# Designing a minibinder against the damage-inducible protein DinB

The target was the damage-inducible protein DinB from the Terrabacteria group, or possibly one domain of it.

Target sequence: MTSEMAGFTPAYFYDYLVKSRAKLLDWVRPLTLDQYTKEFPFGRKSLRATLVEIPMSEWSYIRRMREEPTGLKSQEDHPFWQYYKTDFAPLEAAWRELAEDTRRTLRRISDWSKPVEYLPNPKVRVRTITGGIAGQLLFHEIHHRAQAMAMLRLLGVPAENLDYSILMVERIQLPV

Starting binder, 64 residues: MNLEDSDWLTDEQLAALRRLKEIFNAGDDYSSEEANEAAAALAGPDPDFDLVDEAFDYLERQAQ

Modelled complex:
């Protein structure tokens, strides 16, 4: 095992996602239902829709990494579909449970270069690799997190910078 | 890409995209629930949430 692999794993970067997610969700938790559901002219239009969509996609990404069919007949059968109609607390609880499944999935995979194919519809074949799906999970959450943070700012919540370089590194002030 | 002209989307997905476009064009008179239902039909049962994200982005570009 070389040193370039010791610090770069999808599980390590998922731990960053969970840490940054926890701060985001701390800002969402005290909001009223009206704030949580307020509509904006961009993205998925509300904090609720934005925050529900992230774990709905995460649920699918980990199944694609495991090369498992979803077993769904429609989106309404998705375990997270119900949270489009609830307040925030049930979503947060369900997402914690999903995060444990994601961690287990990421820890069990050893070949991130393995080819993966799936058919999102009868006319299309998608070809990728397992590590690419893990990357998409990471980038997808960061993308929608930024939209959620913009909505928080417009609601008057001073959402702070959640970048990896802020949360996960040590900045040491040198003596002059 | 003009997503509405895609020959790789199913007829059901194209219908869902048109429904989503109608919701976008309604402006402040639509609900998130209507948008979510249209997005669900677009994603399909083996869900393609990346397509849903592209559809929202596409429609935002068209609406400017």
């Amino acid at each position: 095992m070389t040193s370039e692999m010791a610090g770069f794993t999808p599980a390590y970067f998922y731990d960053y996602l969970v840490k940054s997610r926890a701060k985001l969700l701390d800002w969402v938790r005290p909001l009223t239902l009206d704030q949580y559901t307020k509509e904006f002219p961009f993205g998925r239009k509300s904090l609720r829709a934005t925050l529900v969509e992230i774990p709905m996609s995460e649920w699918s990404y980990i199944r694609r990494m495991r090369e498992e069919p979803t077993g769904l007949k429609s989106q309404e059968d998705h375990p997270f579909w119900q949270y489009y109609k609830t307040d925030f607390a049930p979503l947060e609880a369900a997402w914690r449970e999903l995060a444990e499944d994601t961690r287990r999935t990421l820890r069990r995979i050893s070949d991130w270069s393995k080819p993966v194919e799936y058919l999102p519809n009868p006319k299309v074949r998608v070809r990728t690799i397992t590590g690419g799906i893990a990357g998409q999970l990471l980038f997808h959450e960061i993308h929608h997190r930024a939209q959620a943070m913009a909505m928080l700012r417009l609601l008057g919540v001073p959402a702070e910078n959640l970048d990896y370089s802020i949360l996960m590194v040590e900045r040491i002030q040198l003596p002059v | 890409m003009n997503l509405e002209d895609s020959d790789w989307l199913t007829d059901e997905q194209l219908a869902a995209l048109r429904r989503l476009k109608e919701i976008f064009n309604a402006g402040d008179d639509y609900s998130s629930e209507e948008a979510n239902e249209a997005a669900a039909a677009l994603a399909g049962p083996d869900p393609d949430f990346d397509l849903v994200d592209e559809a929202f982005d596409y429609l935002e570009r068209q609406a400017q």

The binding site spanned several target helices and the loops around Arg44, Lys73 and Asn121. It offered charged residues such as Arg48 and Glu53, the aromatics Tyr61 and Trp81, and the histidines His140 and His144. The binder met it with three helices and their adjoining loops.

All structures and binding effects described here were computed, and none was measured. Each candidate was built on the best design so far, called the baseline, and compared with it. Substitutions were kept only when a candidate became the new baseline, and they always refer to binder residues.

## 1. Pro45Leu/Glu60Phe

Binder Pro45, in the loop between helices 2 and 3, hydrogen-bonded through the backbone to target Thr70 and lay against Lys73 and Ser74. Binder Glu60, in helix 3, hydrogen-bonded to the backbone of target Gly43.

The predicted outcome was a large loss of affinity. No reliable binding arrangement emerged, and the effects of the two substitutions could not be separated.

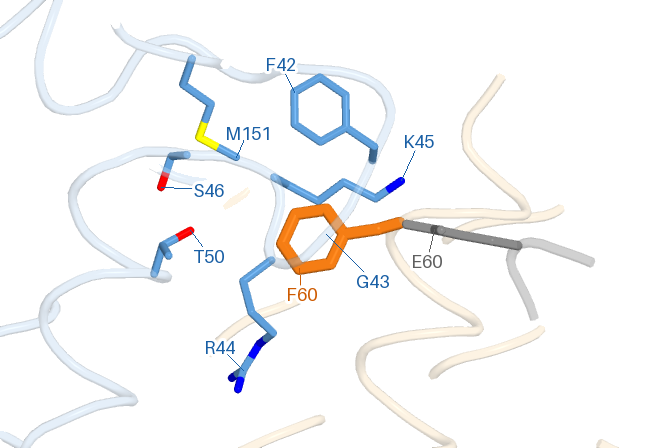
Glu60Phe, overlaid on the earlier pose near target Phe42, Gly43 and Lys45, with the old side chain gray, the new one orange and target residues blue. These views use one predicted model apiece and draw its polar contacts as dashes; the discussion ignores those that don't recur across predictions.

## 2. Ser32Glu

Binder Ser32, in helix 2, made backbone and side-chain hydrogen bonds with target Glu39.

The modelled complex bearing Ser32Glu was likely much tighter, and it became the baseline. Glu32 left target Glu39 for a hydrogen bond to Ser46 and a salt bridge with Arg48, while binder Tyr30 settled against Glu39. The longer, acidic side chain probably helped by reaching a positive charge that serine could not pair with.

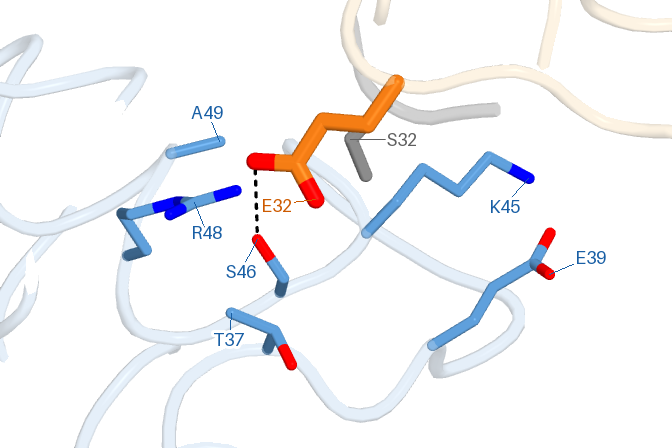
Ser32Glu with target Glu39, Ser46 and Arg48.

## 3. Glu33Ser/Asp48Leu

Binder Glu33, in helix 2, only grazed target Lys85. Binder Asp48, in the loop before helix 3, rested on target Pro120.

This variant was predicted to be far less able to bind, and it could not be placed with confidence. Both substitutions removed a negative charge near basic target residues, a possible cause that could not be pinned on either.

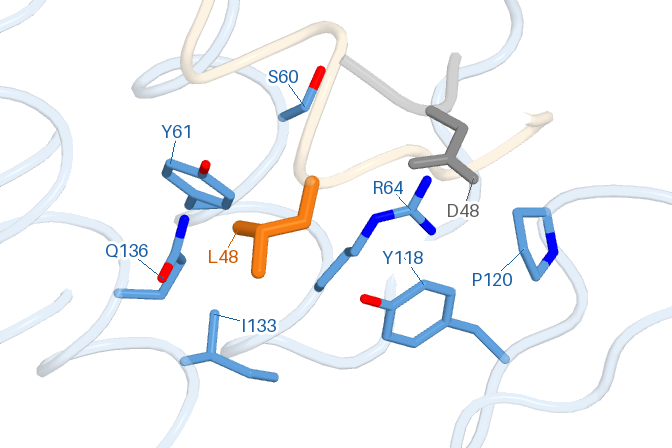
Asp48Leu, overlaid on the earlier pose near target Tyr61, Arg64 and Pro120.

## 4. Pro47Glu

Binder Pro47, also in that loop, made a backbone hydrogen bond to target Arg64 and touched Thr70.

The computed verdict was strongly detrimental, with no dependable pose. A nearby arginine might seem to invite glutamate, but a long, charged side chain may have been hard to accommodate where the loop ran close to the target.

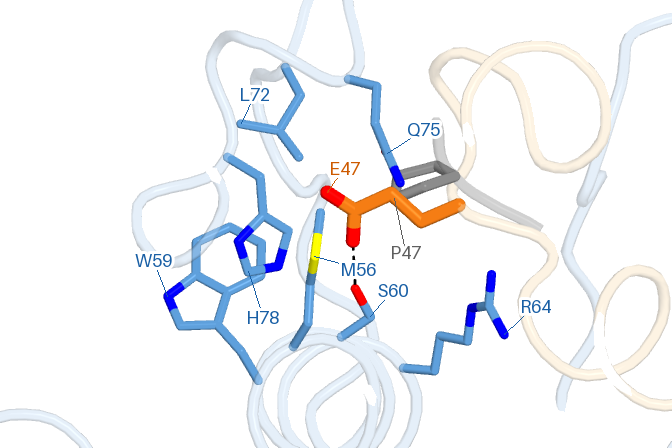
Pro47Glu with target Ser60, Arg64, Leu72 and Gln75.

## 5. Glu37Val

Binder Glu37, in helix 2, lay against target Trp81.

Glu37Val was expected to weaken binding. Valine still touched the tryptophan, but binder Glu32 lost its salt bridge with target Arg48, and binder Phe49 left target His78. Valine's branched side chain is poorly suited to helices and may have shifted helix 2.

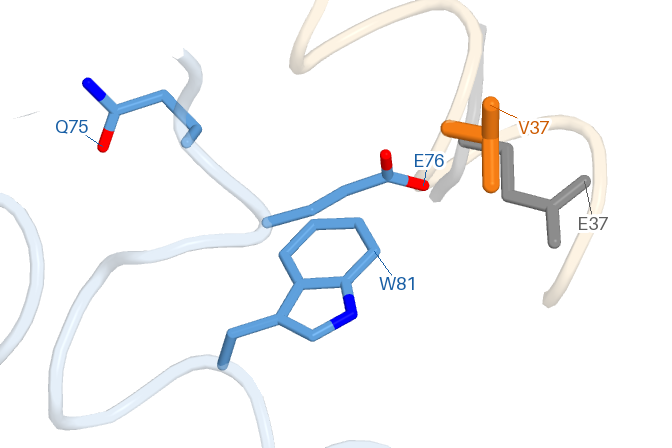
Glu37Val with target Gln75, Glu76 and Trp81.

## 6. Pro45Leu

In the current baseline, binder Pro45 only brushed target Thr70, Leu72, Lys73 and Ser74.

The prediction was a large loss of affinity, without a credible pose. Pro45Leu alone was therefore enough to do damage, and may explain candidate 1. Since its contacts were so light, the proline's value probably lay in restraining the loop backbone.

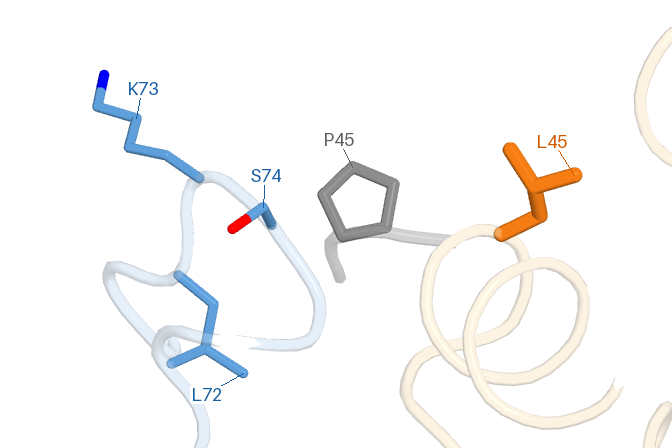
Pro45Leu, overlaid on the earlier pose near target Leu72, Lys73 and Ser74.

## 7. Val52Leu

Binder Val52, in helix 3, made only glancing contact with target Arg44.

The modelled complex was likely much looser than the baseline. Leucine merely skimmed target Arg44 and Glu53. Binder Asp7 gained a backbone hydrogen bond to target Lys123 and binder Phe49 reached target Glu53, but binder Glu37, Pro47 and Phe49 lost their packing with target Trp81, Thr70 and His78, respectively. The extra bulk may have nudged the binder out of register.

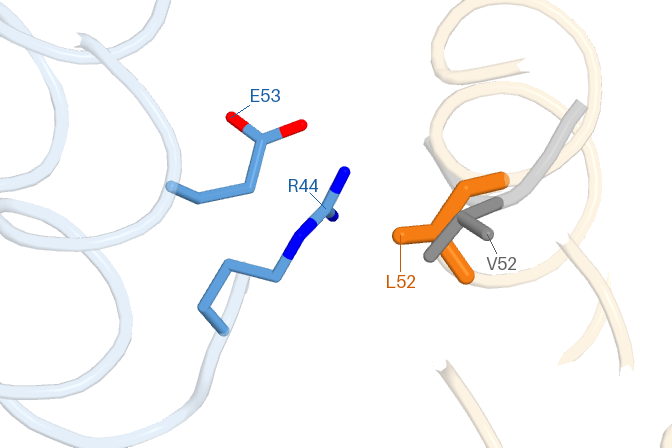
Val52Leu with target Arg44 and Glu53.

## 8. Phe56Asp

Binder Phe56, in helix 3, lay against target Arg44.

The Phe56Asp variant was predicted to be much less able to bind, and its placement was uncertain. An aromatic ring can cover an arginine's aliphatic stem or stack on its flat charged group. A short carboxylate apparently could not replace that surface, despite its complementary charge.

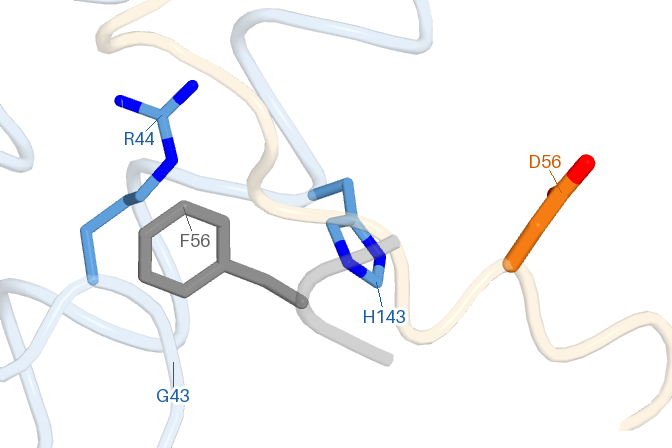
Phe56Asp, overlaid on the earlier pose near target Gly43, Arg44 and His143.

## 9. Glu60Tyr

Binder Glu60 touched target Phe42 and hydrogen-bonded to the backbone of Gly43.

The computed verdict was heavily unfavorable. Yet tyrosine packed against target Pro41, Phe42 and Lys45 and hydrogen-bonded to the backbone of Phe42 and Gly43. These richer contacts did not explain the result, although the lost negative charge may have mattered.

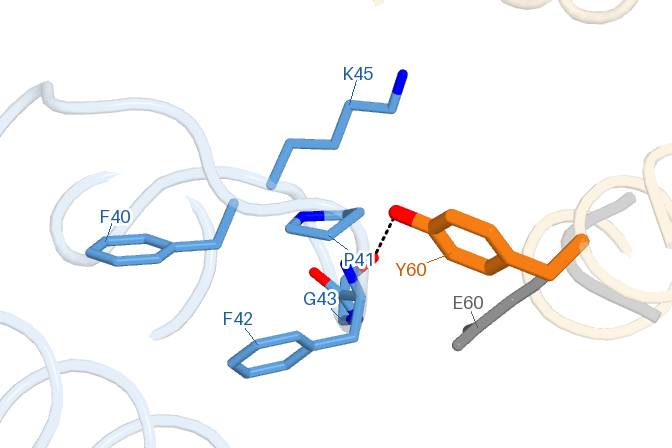
Glu60Tyr with target Pro41, Phe42, Gly43 and Lys45.

## 10. Glu32Trp/Asp50Met

Binder Glu32 engaged target Ser46 and Arg48. Binder Asp50, in helix 3, hydrogen-bonded to target Tyr61 and Gln136 and also packed against the tyrosine.

The pair was expected to weaken binding greatly, and no trustworthy pose was found. Each substitution replaced a well-partnered carboxylate with a largely nonpolar group, so either could have been responsible.

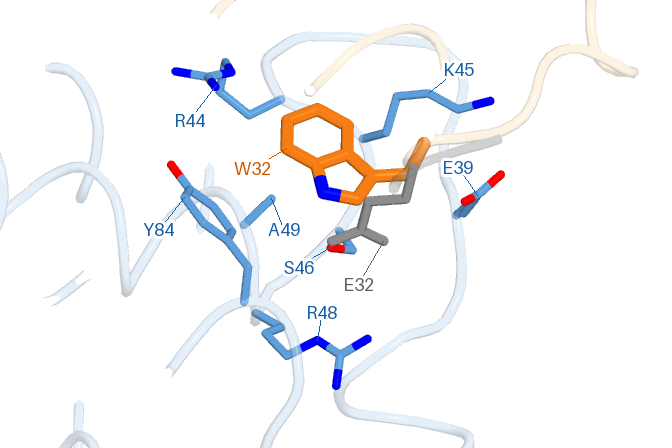
Glu32Trp with target Glu39, Ser46, Arg48 and Tyr84.

## 11. Gly27Ala/Glu33Leu

Binder Gly27, in the loop before helix 2, was just within reach of target Glu39, as binder Glu33 was of target Lys85.

A large loss of affinity was predicted, with the pose unresolved. Such faint contacts offered little explanation. The loop may have needed glycine's flexibility, or the charge at position 33 may have counted, but neither was tested alone.

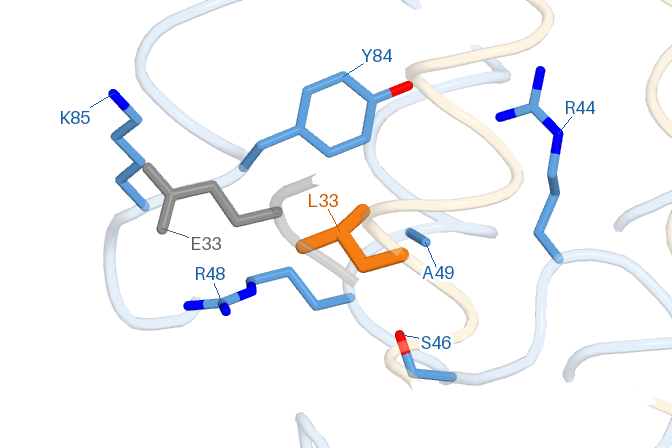
Glu33Leu, overlaid on the earlier pose near target Arg48, Tyr84 and Lys85.

## 12. Glu32Lys/Pro45Leu

Binder Glu32 was paired with target Ser46 and Arg48, while binder Pro45 lightly touched the target loop around Lys73.

The modelled complex was likely far looser, and it had no convincing geometry. Lysine would be expected to repel target Arg48, but Pro45Leu had already had this effect by itself, so the cost of the charge reversal remained unknown.

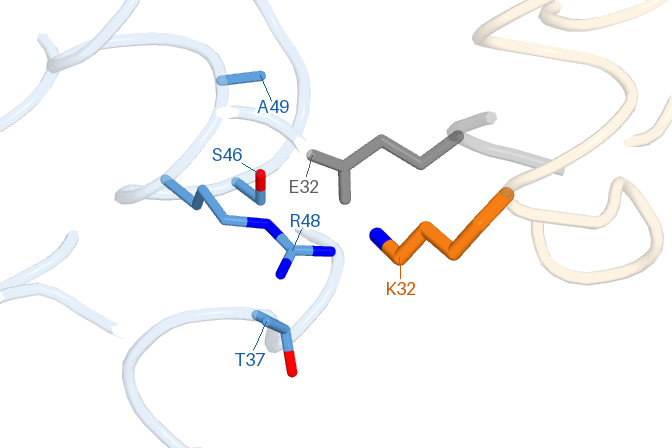
Glu32Lys, overlaid on the earlier pose near target Ser46 and Arg48.

## 13. Asp48Val

Binder Asp48 sat against target Pro120.

This variant was predicted to be far less able to bind and yielded no reliable pose. Together with the leucine in candidate 3, it suggested that touching a proline did not make this a hydrophobic position. Aspartate may have supported the turn into helix 3 or complemented nearby target Arg64.

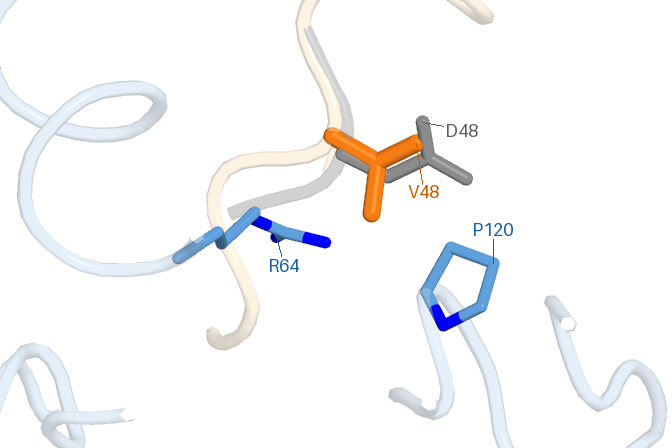
Asp48Val with target Arg64 and Pro120.

## 14. Glu32Ser/Ala40Tyr

Binder Glu32 bonded with target Ser46 and Arg48, and binder Ala40, in helix 2, packed against target Gln75 and Trp81.

The computed verdict was detrimental. Tyr40 extended its packing to target Met56 and His78, but Ser32 returned to target Glu39, giving up the salt bridge, and binder Tyr30 lost its contact with Glu39. Undoing the gain of candidate 2 could account for the decline, leaving tyrosine's own effect unclear.

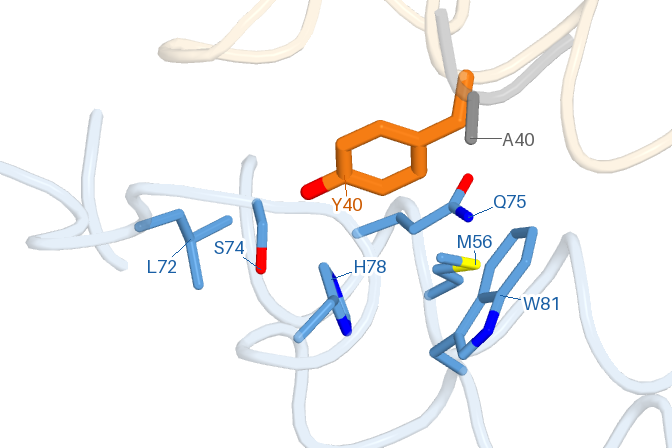
Ala40Tyr with target Met56, Gln75, His78 and Trp81.

## 15. Pro47Gly

Binder Pro47 had a backbone hydrogen bond to target Arg64 and rested on Thr70.

Pro47Gly was expected to improve binding, and it joined Ser32Glu in the baseline. Glycine itself only grazed target Ser60, Arg64 and Gln75. Binder Pro45 and Asp7 gained backbone hydrogen bonds to target Gln75 and Lys123, respectively. Against this, binder Ala40 and Phe49 lost packing with target Gln75 and His78, and binder Glu37 approached the like-charged target Glu76. Removing the ring probably let the loop settle more favorably.

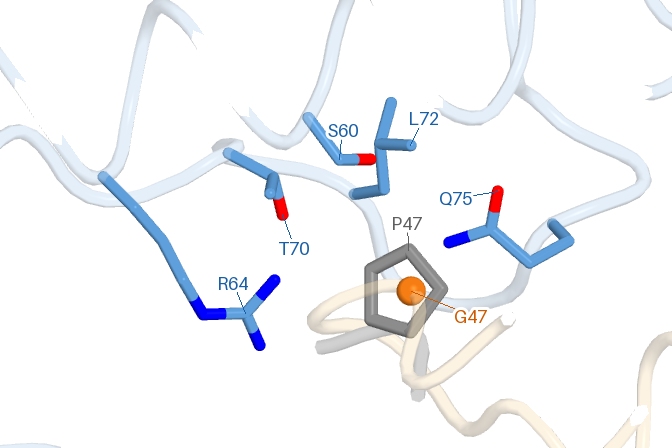
Pro47Gly with target Ser60, Arg64, Thr70 and Gln75.

## 16. Gly47Ala

Binder Gly47 lay at the edge of contact with target Ser60, Arg64 and Gln75.

The predicted outcome was a large loss of affinity. Alanine made a backbone hydrogen bond to target Ser60 and some packing was gained elsewhere, but the bond between binder Pro45 and target Gln75 disappeared. With alanine and glutamate both unfavorable, the loop seemed to prefer glycine's freedom or, less well, proline's fixed bend to an ordinary side chain.

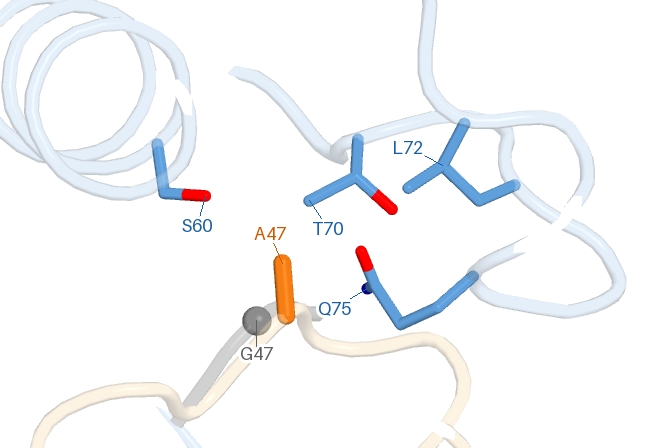
Gly47Ala with target Ser60, Thr70, Leu72 and Gln75.

## 17. Asp53Ser

Binder Asp53, in helix 3, hydrogen-bonded to target His140 and His144 while lying close to the like-charged target Glu53.

The modelled complex was likely much looser, and the binder could not be positioned reliably. Serine would have relieved the repulsion, but it was probably too short to bridge the histidines, whose bonds apparently mattered more.

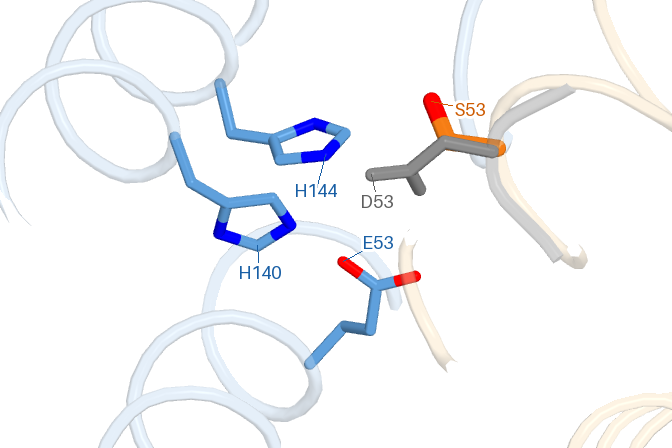
Asp53Ser, overlaid on the earlier pose near target Glu53, His140 and His144.

## 18. Ala40Gly/Asp50Glu

Binder Ala40 touched target Trp81, and binder Asp50 hydrogen-bonded to target Tyr61 and Gln136.

The variant was predicted to be better able to bind, and both substitutions were kept. Glu50 preserved the hydrogen bonds and added packing against both partners. Gly40 only brushed target Gln75 and Trp81, and binder Asn36 and Glu37 also lost their packing with that tryptophan. Glutamate's extra reach was a plausible source of the gain, but neither substitution was isolated.

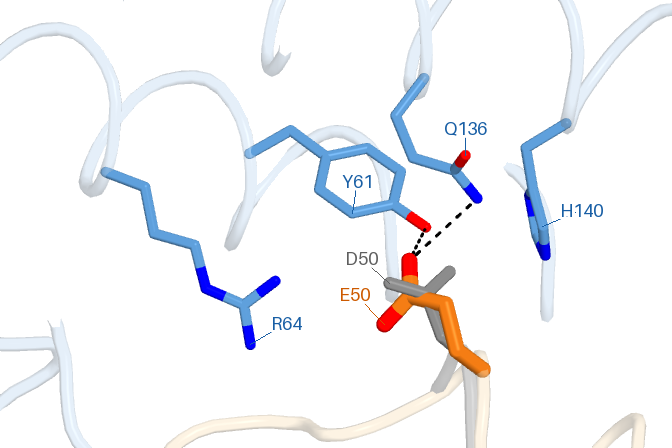
Asp50Glu with target Tyr61, Arg64, Gln136 and His140.

## What the target wants from a binder

The best design carried Ser32Glu/Ala40Gly/Pro47Gly/Asp50Glu. It had a confidently modelled interface and was predicted to bind far better than the starting design.

Final sequence: MNLEDSDWLTDEQLAALRRLKEIFNAGDDYSEEEANEAAGALAGPDGDFELVDEAFDYLERQAQ

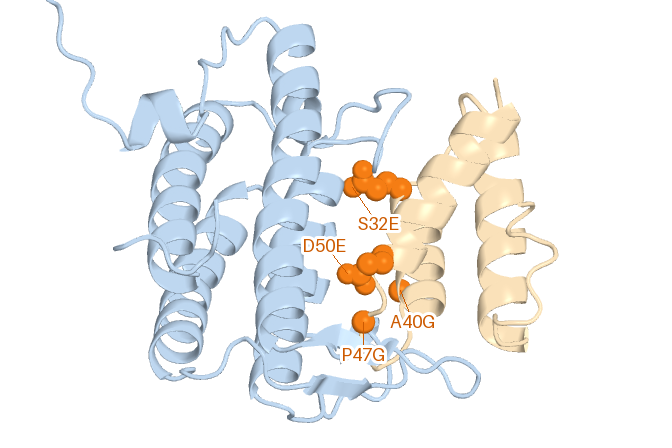
The final complex, with the target pale blue, the binder pale orange and the side chains that differ from the start as orange spheres.

The predictions favored well-placed carboxylates on the binder: Glu32 for target Ser46 and Arg48, Asp53 for target His140 and His144, and an acid at position 50 for target Tyr61 and Gln136. Glutamate was retained there, alongside Gly40. The predictions also preferred Phe56 to aspartate against target Arg44.

In the binder loop before helix 3, they favored Pro45, Gly47 and Asp48. This loop held target Arg64, Thr70 and Gln75 through backbone hydrogen bonds, so its shape probably mattered more than its bulk. Binder Phe49 packed against target Glu53, Met56 and Ser57, binder Phe24 and Tyr30 against target Lys45, and binder residues 7 to 13 met the target loop from Asn121 to Val124, though none of these was varied.

The predictions argued against hydrophobic replacements for binder Glu37, Pro45 or Asp48, leucine at 52, tyrosine at 60, and alanine or glutamate at 47. Added contacts alone were a poor guide: the favored designs matched polar partners on the target and appeared to leave the binder's loop free to fit.